# Nanobody design against an ABM domain-containing protein

The target was an ABM domain-containing protein from the Terrabacteria group.

Target sequence: MATFIGAFPVLPGKEDQARKFAQETMGRSEEFSASQKRGGVTKEEWSLQQSPMGSLVLVHFEAADVERAFATLAQSSEAFDVWFRGRVQEVSGVDLGAEPEGPPPEIILDWRA

Starting nanobody, numbered sequentially along the chain: QVQLQESGGGLVMTGGSLRLSCAVSGRTSNINGPAWFRQAPGKEREFVSGMIVWFGVKYSADSVKDRFTISRDKTKNTVYLQMNSLKPEDTAVYYCAANFFPFGVITFDPEFFDYWGQGTQVTVSS

Predicted starting complex, target first:
Amino acid sequence: MATFIGAFPVLPGKEDQARKFAQETMGRSEEFSASQKRGGVTKEEWSLQQSPMGSLVLVHFEAADVERAFATLAQSSEAFDVWFRGRVQEVSGVDLGAEPEGPPPEIILDWRA
Amino acid sequence: QVQLQESGGGLVMTGGSLRLSCAVSGRTSNINGPAWFRQAPGKEREFVSGMIVWFGVKYSADSVKDRFTISRDKTKNTVYLQMNSLKPEDTAVYYCAANFFPFGVITFDPEFFDYWGQGTQVTVSS
């Protein structure tokens, strides 16, 4: 099992849309579970961090292979996955179908009981 | 230090196009959030368009979002603003700006930008 922890931007004024996107995703629970299974994802959580300088969604997920999880979502033509990438782009401006240019997050401490 | 120098302003007719350039020099490896602002006489400086380099995210003010596009040429350390379908209300001094950090933050507030160019005049005539 591998872990991803990363931050995604929130476009100004889209904080409530980020909350609604999370609620819509959980409301489509069977489709979301199928999407997570396709990517090998076994746990995911989002947290909204606001500040005077802007907002971020902090994403934590666990998967068999983090790169495969992203690649599967990026390349999928499943209706839910297309909708999901579109909502990410609406809230954050990020196109999950494209290759990011920045360095990936690095896990620097990983402890479990 | 980072230095920003705009060019490409001028006089253009309503409906025309113009491309602004912003040459970035100095410690450019730390710039993550380039943006364009503008200021018309007697008005406050307002956000036009910006980007987050690491994610390839681009965002624009509603008044220009279908007409103006920010872009960057990594090899030339240059930021551009492509301005199409220009209107008289676009007349202003245009400023290139950049923030040094934070990672992933998007803001319209000029107070959160650390570096500014001298500005270039764009005049759109009827």

None of these binders was made or tested; all structures and outcomes were computed.

## Round 1

The nanobody received Trp54Arg in CDR2 and Phe112Leu in CDR3. The starting design could not be placed reliably on the target, so neither old residue had assignable contacts.

The takeaway for this pair was that predicted binding improved, and it became the working design. Arg54 lay against target Pro100, paired backbone to backbone with Glu101, and hydrogen-bonded to the main chain of Glu101, Gly102 and Pro103. Leu112 met target Met53. Arginine's hydrogen-bond donors plausibly suited that loop's carbonyls, though neither mutation was tested alone.

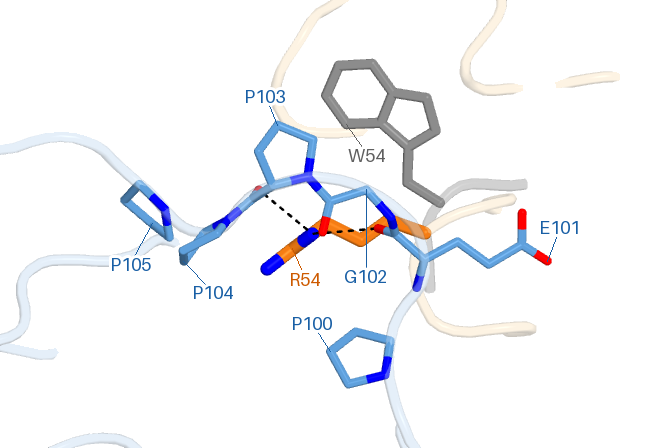
Trp54Arg beside target Pro100 through Pro105, with the old side chain gray, the new one orange and target residues blue. Each close-up shows one of several predicted models, with close polar atoms joined by dashes; the text counts only contacts that most of the models share.

## Round 2

Phe55Val, Phe101Leu and Leu112Ile came together. Binder Phe55 had nestled against target Phe8, Pro9, Val94 and Pro100, while the other two residues touched target Met53.

Against the working design, this variant likely lost heavily on predicted binding. No dependable pose emerged. Valine may have been too short to span the surface under Phe55, but the changes around target Met53 could also have contributed.

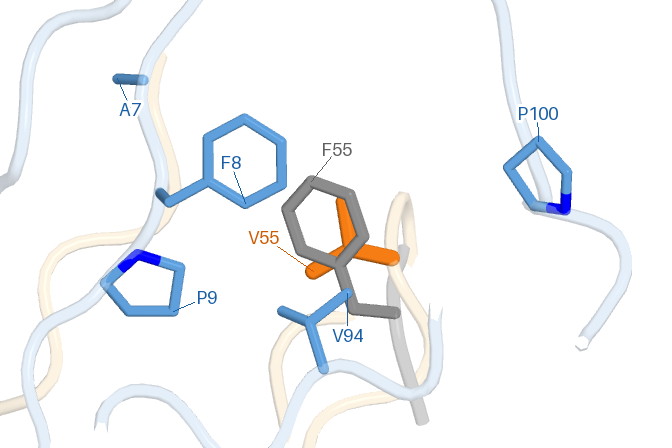
Phe55Val with target Ala7, Phe8, Pro9, Val94 and Pro100.

## Round 3

Ile52Val and Phe103Thr shortened binder side chains that had rested on target Pro9 and Leu56, respectively.

The verdict was essentially unchanged predicted binding, and neither mutation was kept. Val52 made no lasting contact and Thr103 only grazed target Ala7 and Leu56, but binder Ile106 picked up target Pro9. That new packing may have offset the losses.

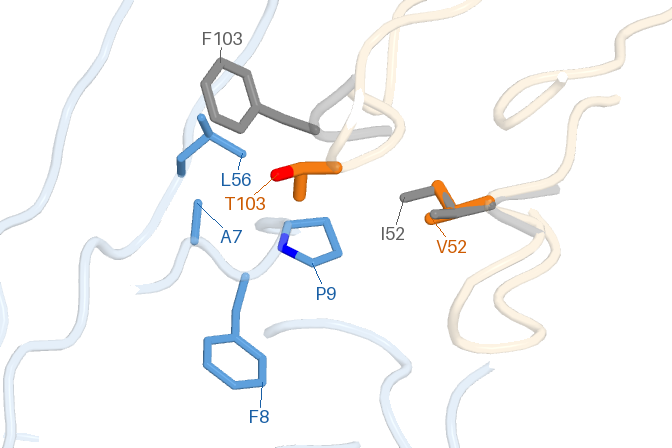
Phe103Thr and Ile52Val with target Ala7, Phe8, Pro9 and Leu56.

## Round 4

Val53His changed a binder residue that had brushed target Glu101, and Phe103Trp enlarged the ring lying on target Leu56.

Here, predicted binding deteriorated sharply, and the nanobody had no reliable placement. Both replacements were bulkier, so crowding was a possible cause, although it could not be pinned on either.

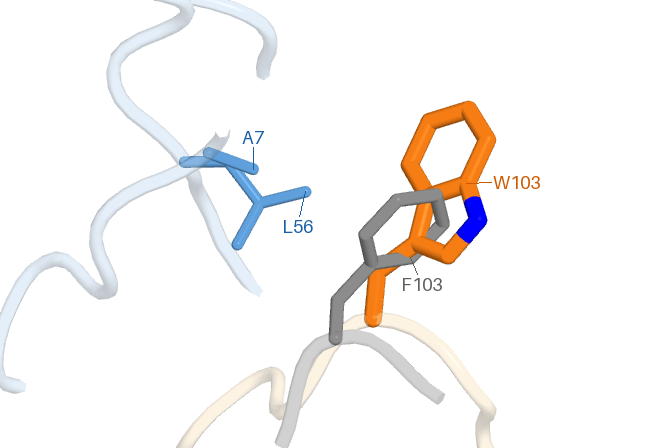
Phe103Trp with target Ala7 and Leu56.

## Round 5

Tyr59Phe removed a hydroxyl from the binder ring contacting target Leu11 and Pro12, while Ile106Val trimmed another side chain on that proline.

The pair likely lost to the working design on modelled binding. Phe59 held target Leu11 but released Pro12, whereas Val106 reached both. Farther away, binder Phe55 came off target Pro100, suggesting that these small deletions had altered how the nanobody sat.

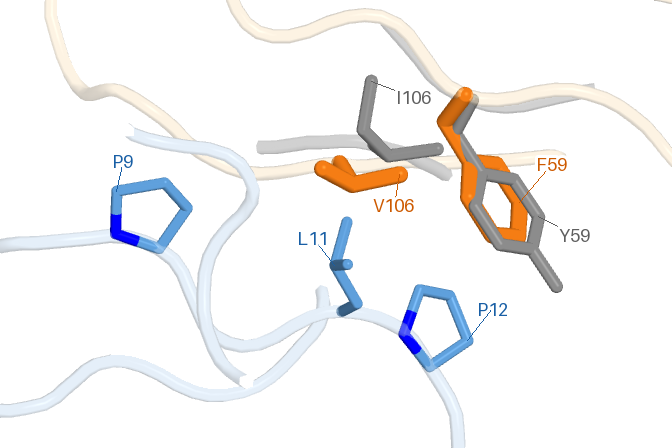
Ile106Val and Tyr59Phe with target Pro9, Leu11 and Pro12.

## Round 6

CDR3 received Thr107Ser, Asp109Asn and Leu112Phe. Binder Thr107 had skimmed target Met53, Leu112 had packed against it, and Asp109 had no consistent partner on the target.

The verdict on this trio was improved predicted binding, and all three joined Arg54 in the working design. Ser107 still skimmed the methionine and Asn109 stayed unengaged, but the restored Phe112 covered both target Pro52 and Met53. Aromatic rings pack well against proline, making that an attractive explanation, though the mutation was not isolated.

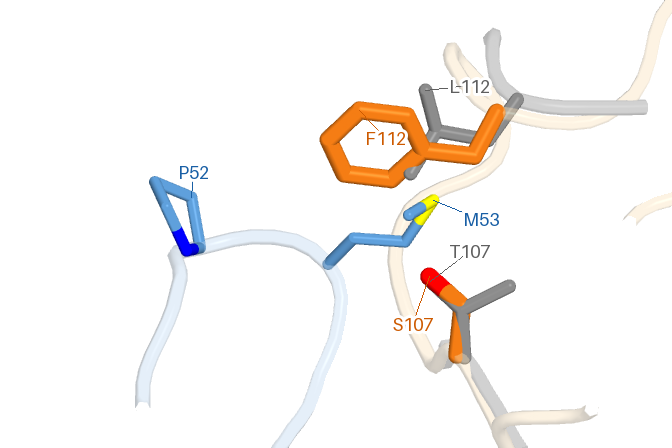
Leu112Phe and Thr107Ser with target Pro52 and Met53.

## Round 7

This round combined Arg54Tyr, Phe55Trp and Phe100Ser. Binder Arg54 had held the target loop from Pro100 to Pro103, and Phe55 had covered target Phe8, Pro9, Val94 and Pro100. Binder Phe100 had no stable target contact.

The upshot was that predicted binding held about steady, so the working design stood. Tyr54 lay along target Pro100 to Gly102, retaining the backbone pairing with Glu101 and a hydrogen bond to the Pro103 main chain. Trp55 kept the same partners, and Ser100 remained uninvolved. Added packing may have compensated for lost hydrogen bonds.

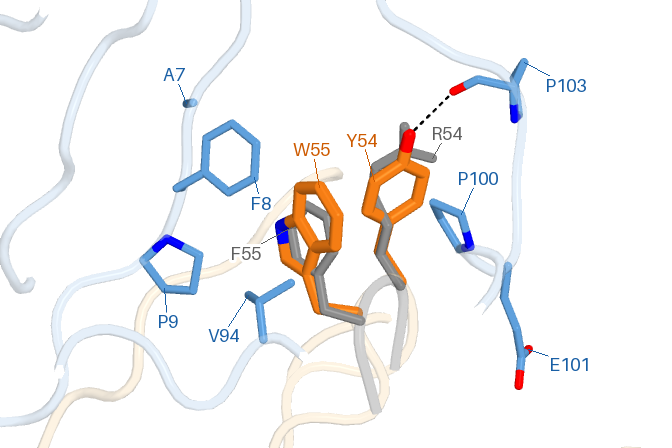
Arg54Tyr and Phe55Trp with target Phe8, Pro9, Val94, Pro100, Glu101 and Pro103.

## Round 8

Arg54Tyr and Phe55Trp were tried again at the same target loop and hydrophobic patch, now with Val105Ile. Binder Val105 had contacted target Met53, Gly54 and Leu56.

This set likely tied with the working design on computed binding and was not adopted. Tyr54 and Trp55 repeated their interactions, and Ile105 kept valine's partners. There seemed to be room for an extra methyl group, but no evident reward.

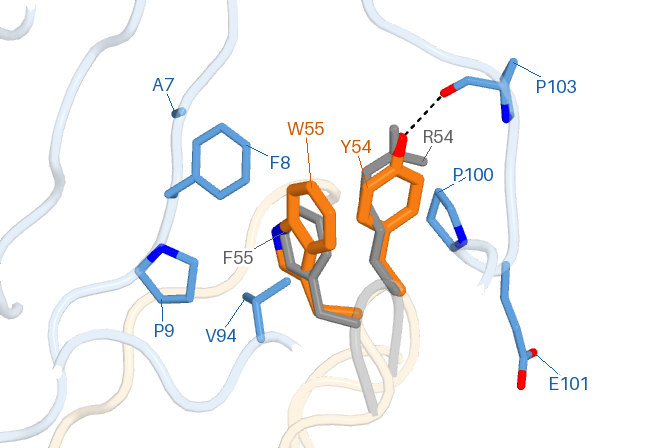
Arg54Tyr and Phe55Trp beside target Ala7 through Pro9, Val94, Pro100, Glu101 and Pro103.

## Round 9

The mutations were Val53Ala, Phe101Trp and Ser107Ala. Binder Val53 had grazed target Glu101, while Phe101 had leaned on target Met53 and Ser107 had just reached it.

The verdict was greatly reduced predicted binding. Ala53 and Trp101 kept their predecessors' contacts, Ala107 gained packing and a backbone hydrogen bond with target Met53, and binder Ile106 added target Pro9 and Leu56. However, binder Arg54 and Phe55 both lost their packing against target Pro100, and binder Val105 left target Met53. The local gains apparently came with a costly shift elsewhere.

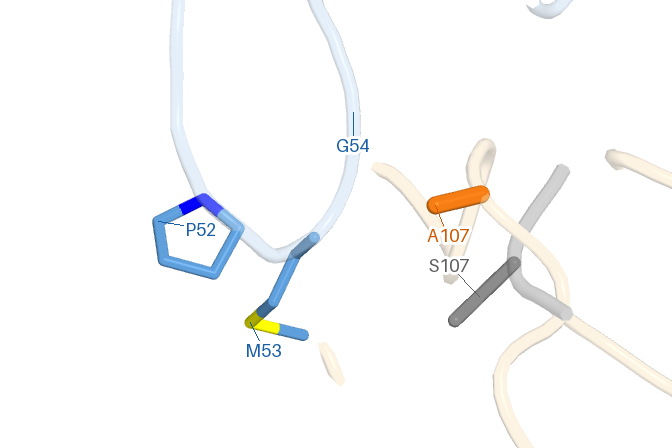
Ser107Ala with target Pro52, Met53 and Gly54.

## Round 10

Arg54Gly removed the side chain holding target Pro100 through Pro103, and Phe112Leu replaced the ring over target Pro52 and Met53.

The takeaway was a steep fall in predicted binding. Binder Gly54 merely brushed target Glu101, and Leu112 scarcely reached the ring's former partners. Binder Phe55 exchanged target Val94 and Pro100 for Ala7 and Leu56, Ile106 gained target Pro9, and framework Arg72 lost its salt bridge to target Glu101. Since leucine at 112 had been workable earlier, losing the arginine's grip seemed the larger problem.

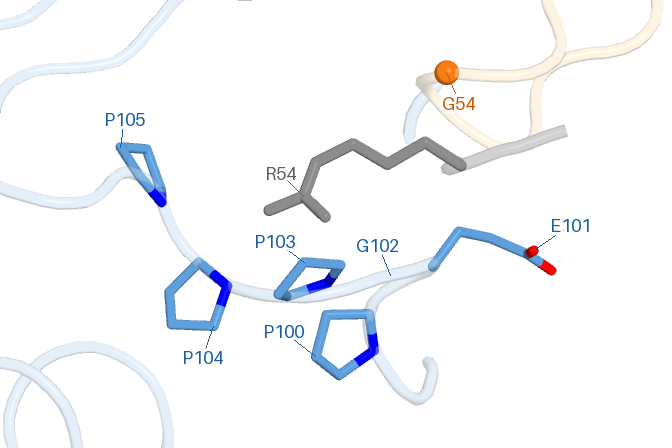
Arg54Gly with target Pro100 through Pro105.

## Round 11

Gly104Met and Ile106Lys both altered CDR3. The glycine had lightly touched target Pro9 and Leu56, and the isoleucine had sat on target Pro12.

Against the working design, the pair likely lost by a wide margin on predicted binding, leaving no trustworthy pose. Methionine may not have fitted where glycine did, or lysine's charge may have been unwelcome on a nonpolar surface.

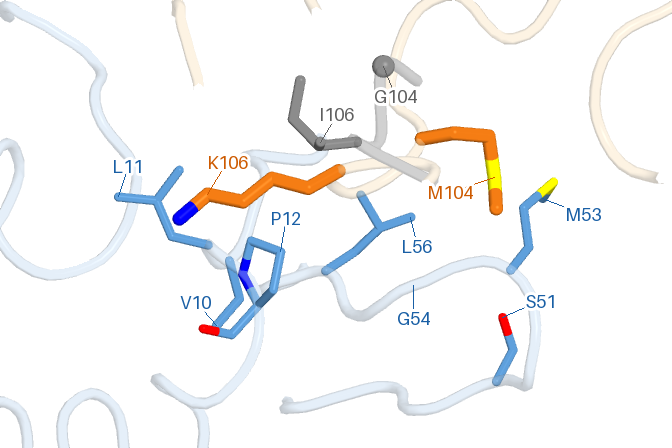
Ile106Lys and Gly104Met, overlaid on the working design's pose, with target Leu11, Pro12, Met53 and Leu56.

## Round 12

Arg54Ser, Phe101Lys and Phe112Glu changed the binder residue bonded to target Glu101 through Pro103 and both rings on target Met53.

The verdict on these was much weaker predicted binding, and the complex could not be modelled with confidence. Serine lacks arginine's reach, and charged groups are poor substitutes for rings around a methionine, so both regions may have suffered.

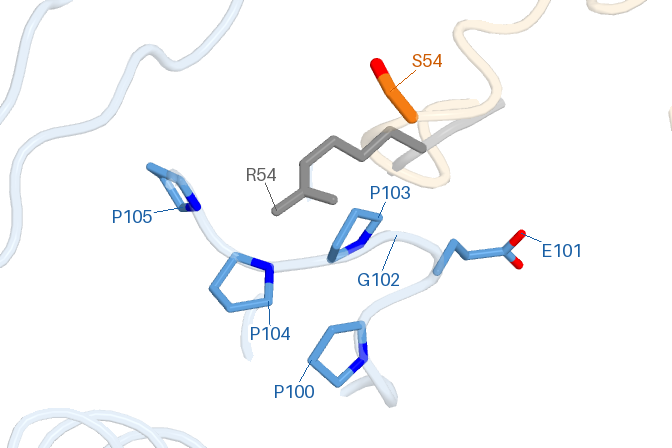
Arg54Ser with target Pro100 through Pro105.

## Round 13

Next came Arg54Trp, Gly104Tyr and Phe112Ile. The arginine had engaged target Pro100 through Pro103, the glycine had skimmed target Pro9 and Leu56, and the phenylalanine had covered target Pro52 and Met53.

Predicted binding deteriorated severely, with no convincing placement. Trp54 echoed the starting design, which also lacked one, but a bulky residue at 104 or the missing ring at 112 could equally have mattered.

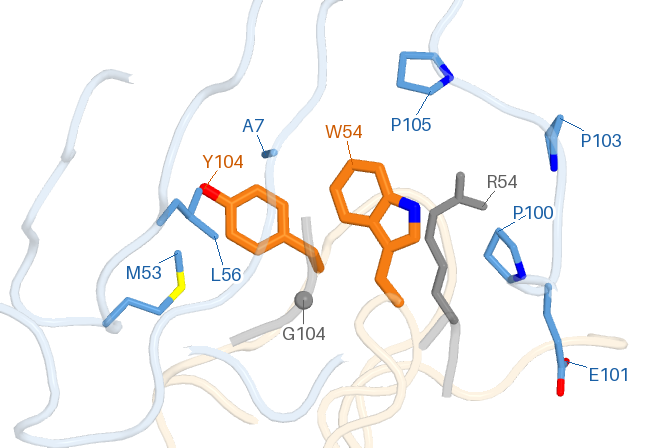
Arg54Trp and Gly104Tyr, overlaid on the working design's pose, with target Ala7, Met53, Leu56, Pro100, Glu101 and Pro103.

## Round 14

Tyr59Asp replaced the binder ring on target Leu11 and Pro12, and Ser107Thr changed a residue in glancing contact with target Met53.

This variant likely fell far behind the working design on predicted binding, and its pose was uncertain. Threonine at 107 had been compatible with a defined interface before, so suspicion fell on the short, charged aspartate facing hydrophobic residues.

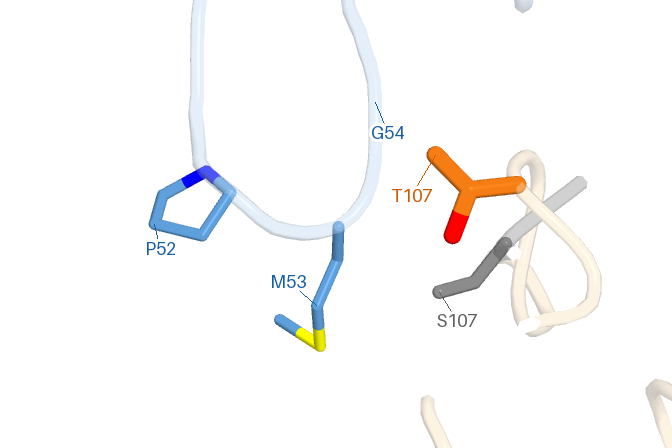
Ser107Thr with target Pro52, Met53 and Gly54.

## Round 15

Arg54Tyr was paired with Gly104Asp. The arginine had gripped target Pro100 through Pro103, while the glycine had just reached target Pro9 and Leu56.

The verdict was reduced predicted binding. Tyr54 only brushed target Glu101 through Pro103, Asp104 grazed target Met53, and binder Phe55 lost target Pro100. Tyrosine had been tolerated alongside Trp55, so aspartate was the likelier cause, unless the tyrosine depended on that neighbor.

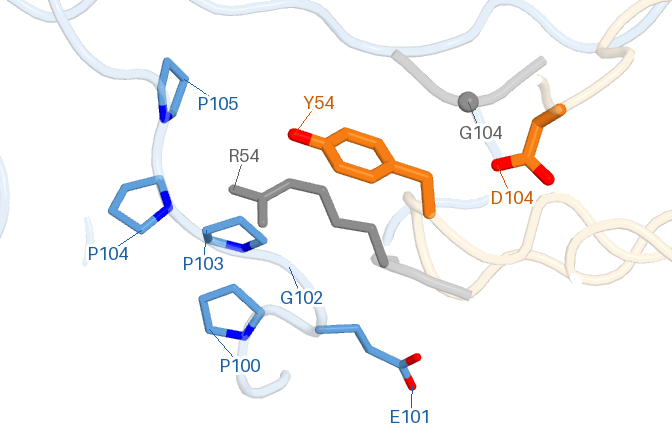
Arg54Tyr and Gly104Asp with target Pro100 through Pro105.

## Round 16

Ser107Ala and Phe108Val made adjacent CDR3 residues smaller. The serine had lightly touched target Met53, and the phenylalanine had rested on target Pro12.

The takeaway for this pair was that predicted binding improved, and both entered the working design. Ala107 still only skimmed target Met53, without the backbone hydrogen bond of round 9, and Val108 remained on target Pro12. The contacts did not explain the gain.

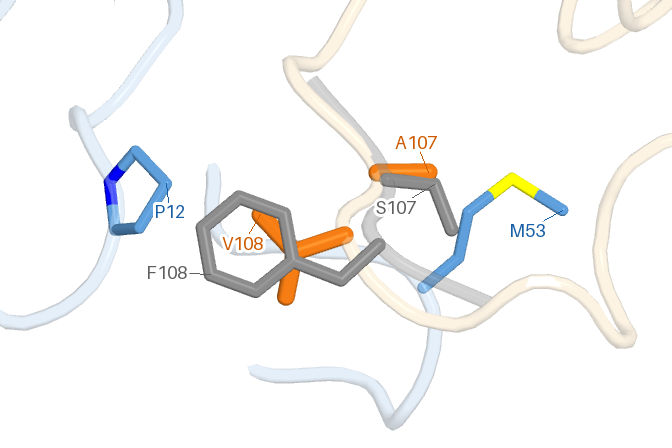
Phe108Val and Ser107Ala with target Pro12 and Met53.

## The resulting design

The best design overall came from round 16 and differed from the start by Trp54Arg, Thr107Ala, Phe108Val and Asp109Asn. Its interface was confidently modelled, and its predicted binding was far better than the starting nanobody's.

Final sequence: QVQLQESGGGLVMTGGSLRLSCAVSGRTSNINGPAWFRQAPGKEREFVSGMIVRFGVKYSADSVKDRFTISRDKTKNTVYLQMNSLKPEDTAVYYCAANFFPFGVIAVNPEFFDYWGQGTQVTVSS

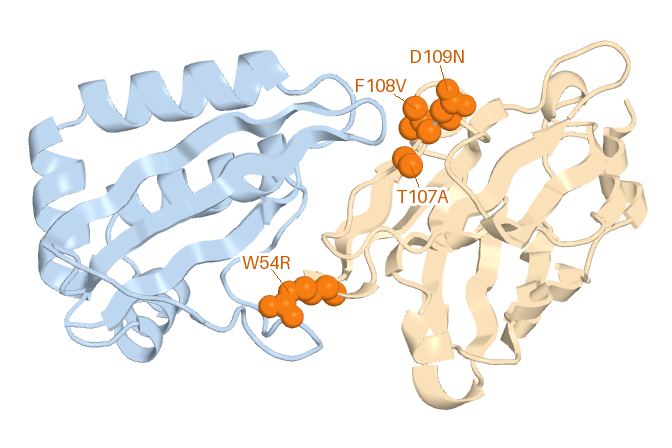
The final complex, with the target pale blue, the binder pale orange and side chains differing from the start as orange spheres.

## What this target wants from a binder

The predictions favored broad hydrophobic coverage plus a polar grip on the target loop from Pro100 to Pro103. Arginine at binder position 54 supplied hydrogen bonds to that backbone, while framework Arg72 and Lys74 formed salt bridges with target Glu101. Beside it, an aromatic ring at 55 covered target Phe8, Pro9, Val94 and Pro100. Tyr54 with Trp55 was a comparable alternative. Every variant with a defined pose that separated binder Phe55 from target Pro100 fared worse.

Elsewhere, the favored binder placed Phe101 and Phe112 on target Met53, with Phe103 and an aliphatic residue at 105 on target Leu56. Binder Tyr59, Ile106 and Val108 gathered around target Pro12, Ile52 met target Pro9, and Val57 covered target Gly93 and Val94. Smaller residues at 52 and 103 were tolerated together, and alanine at 107 was favored when paired with valine at 108.

The predictions argued against glycine, serine or tryptophan at binder position 54, shrinking 55, enlarging 101 or 103, replacing Gly104, and putting charges at 59, 101, 106 or 112. Because every round combined mutations, these preferences for individual positions remained inferences.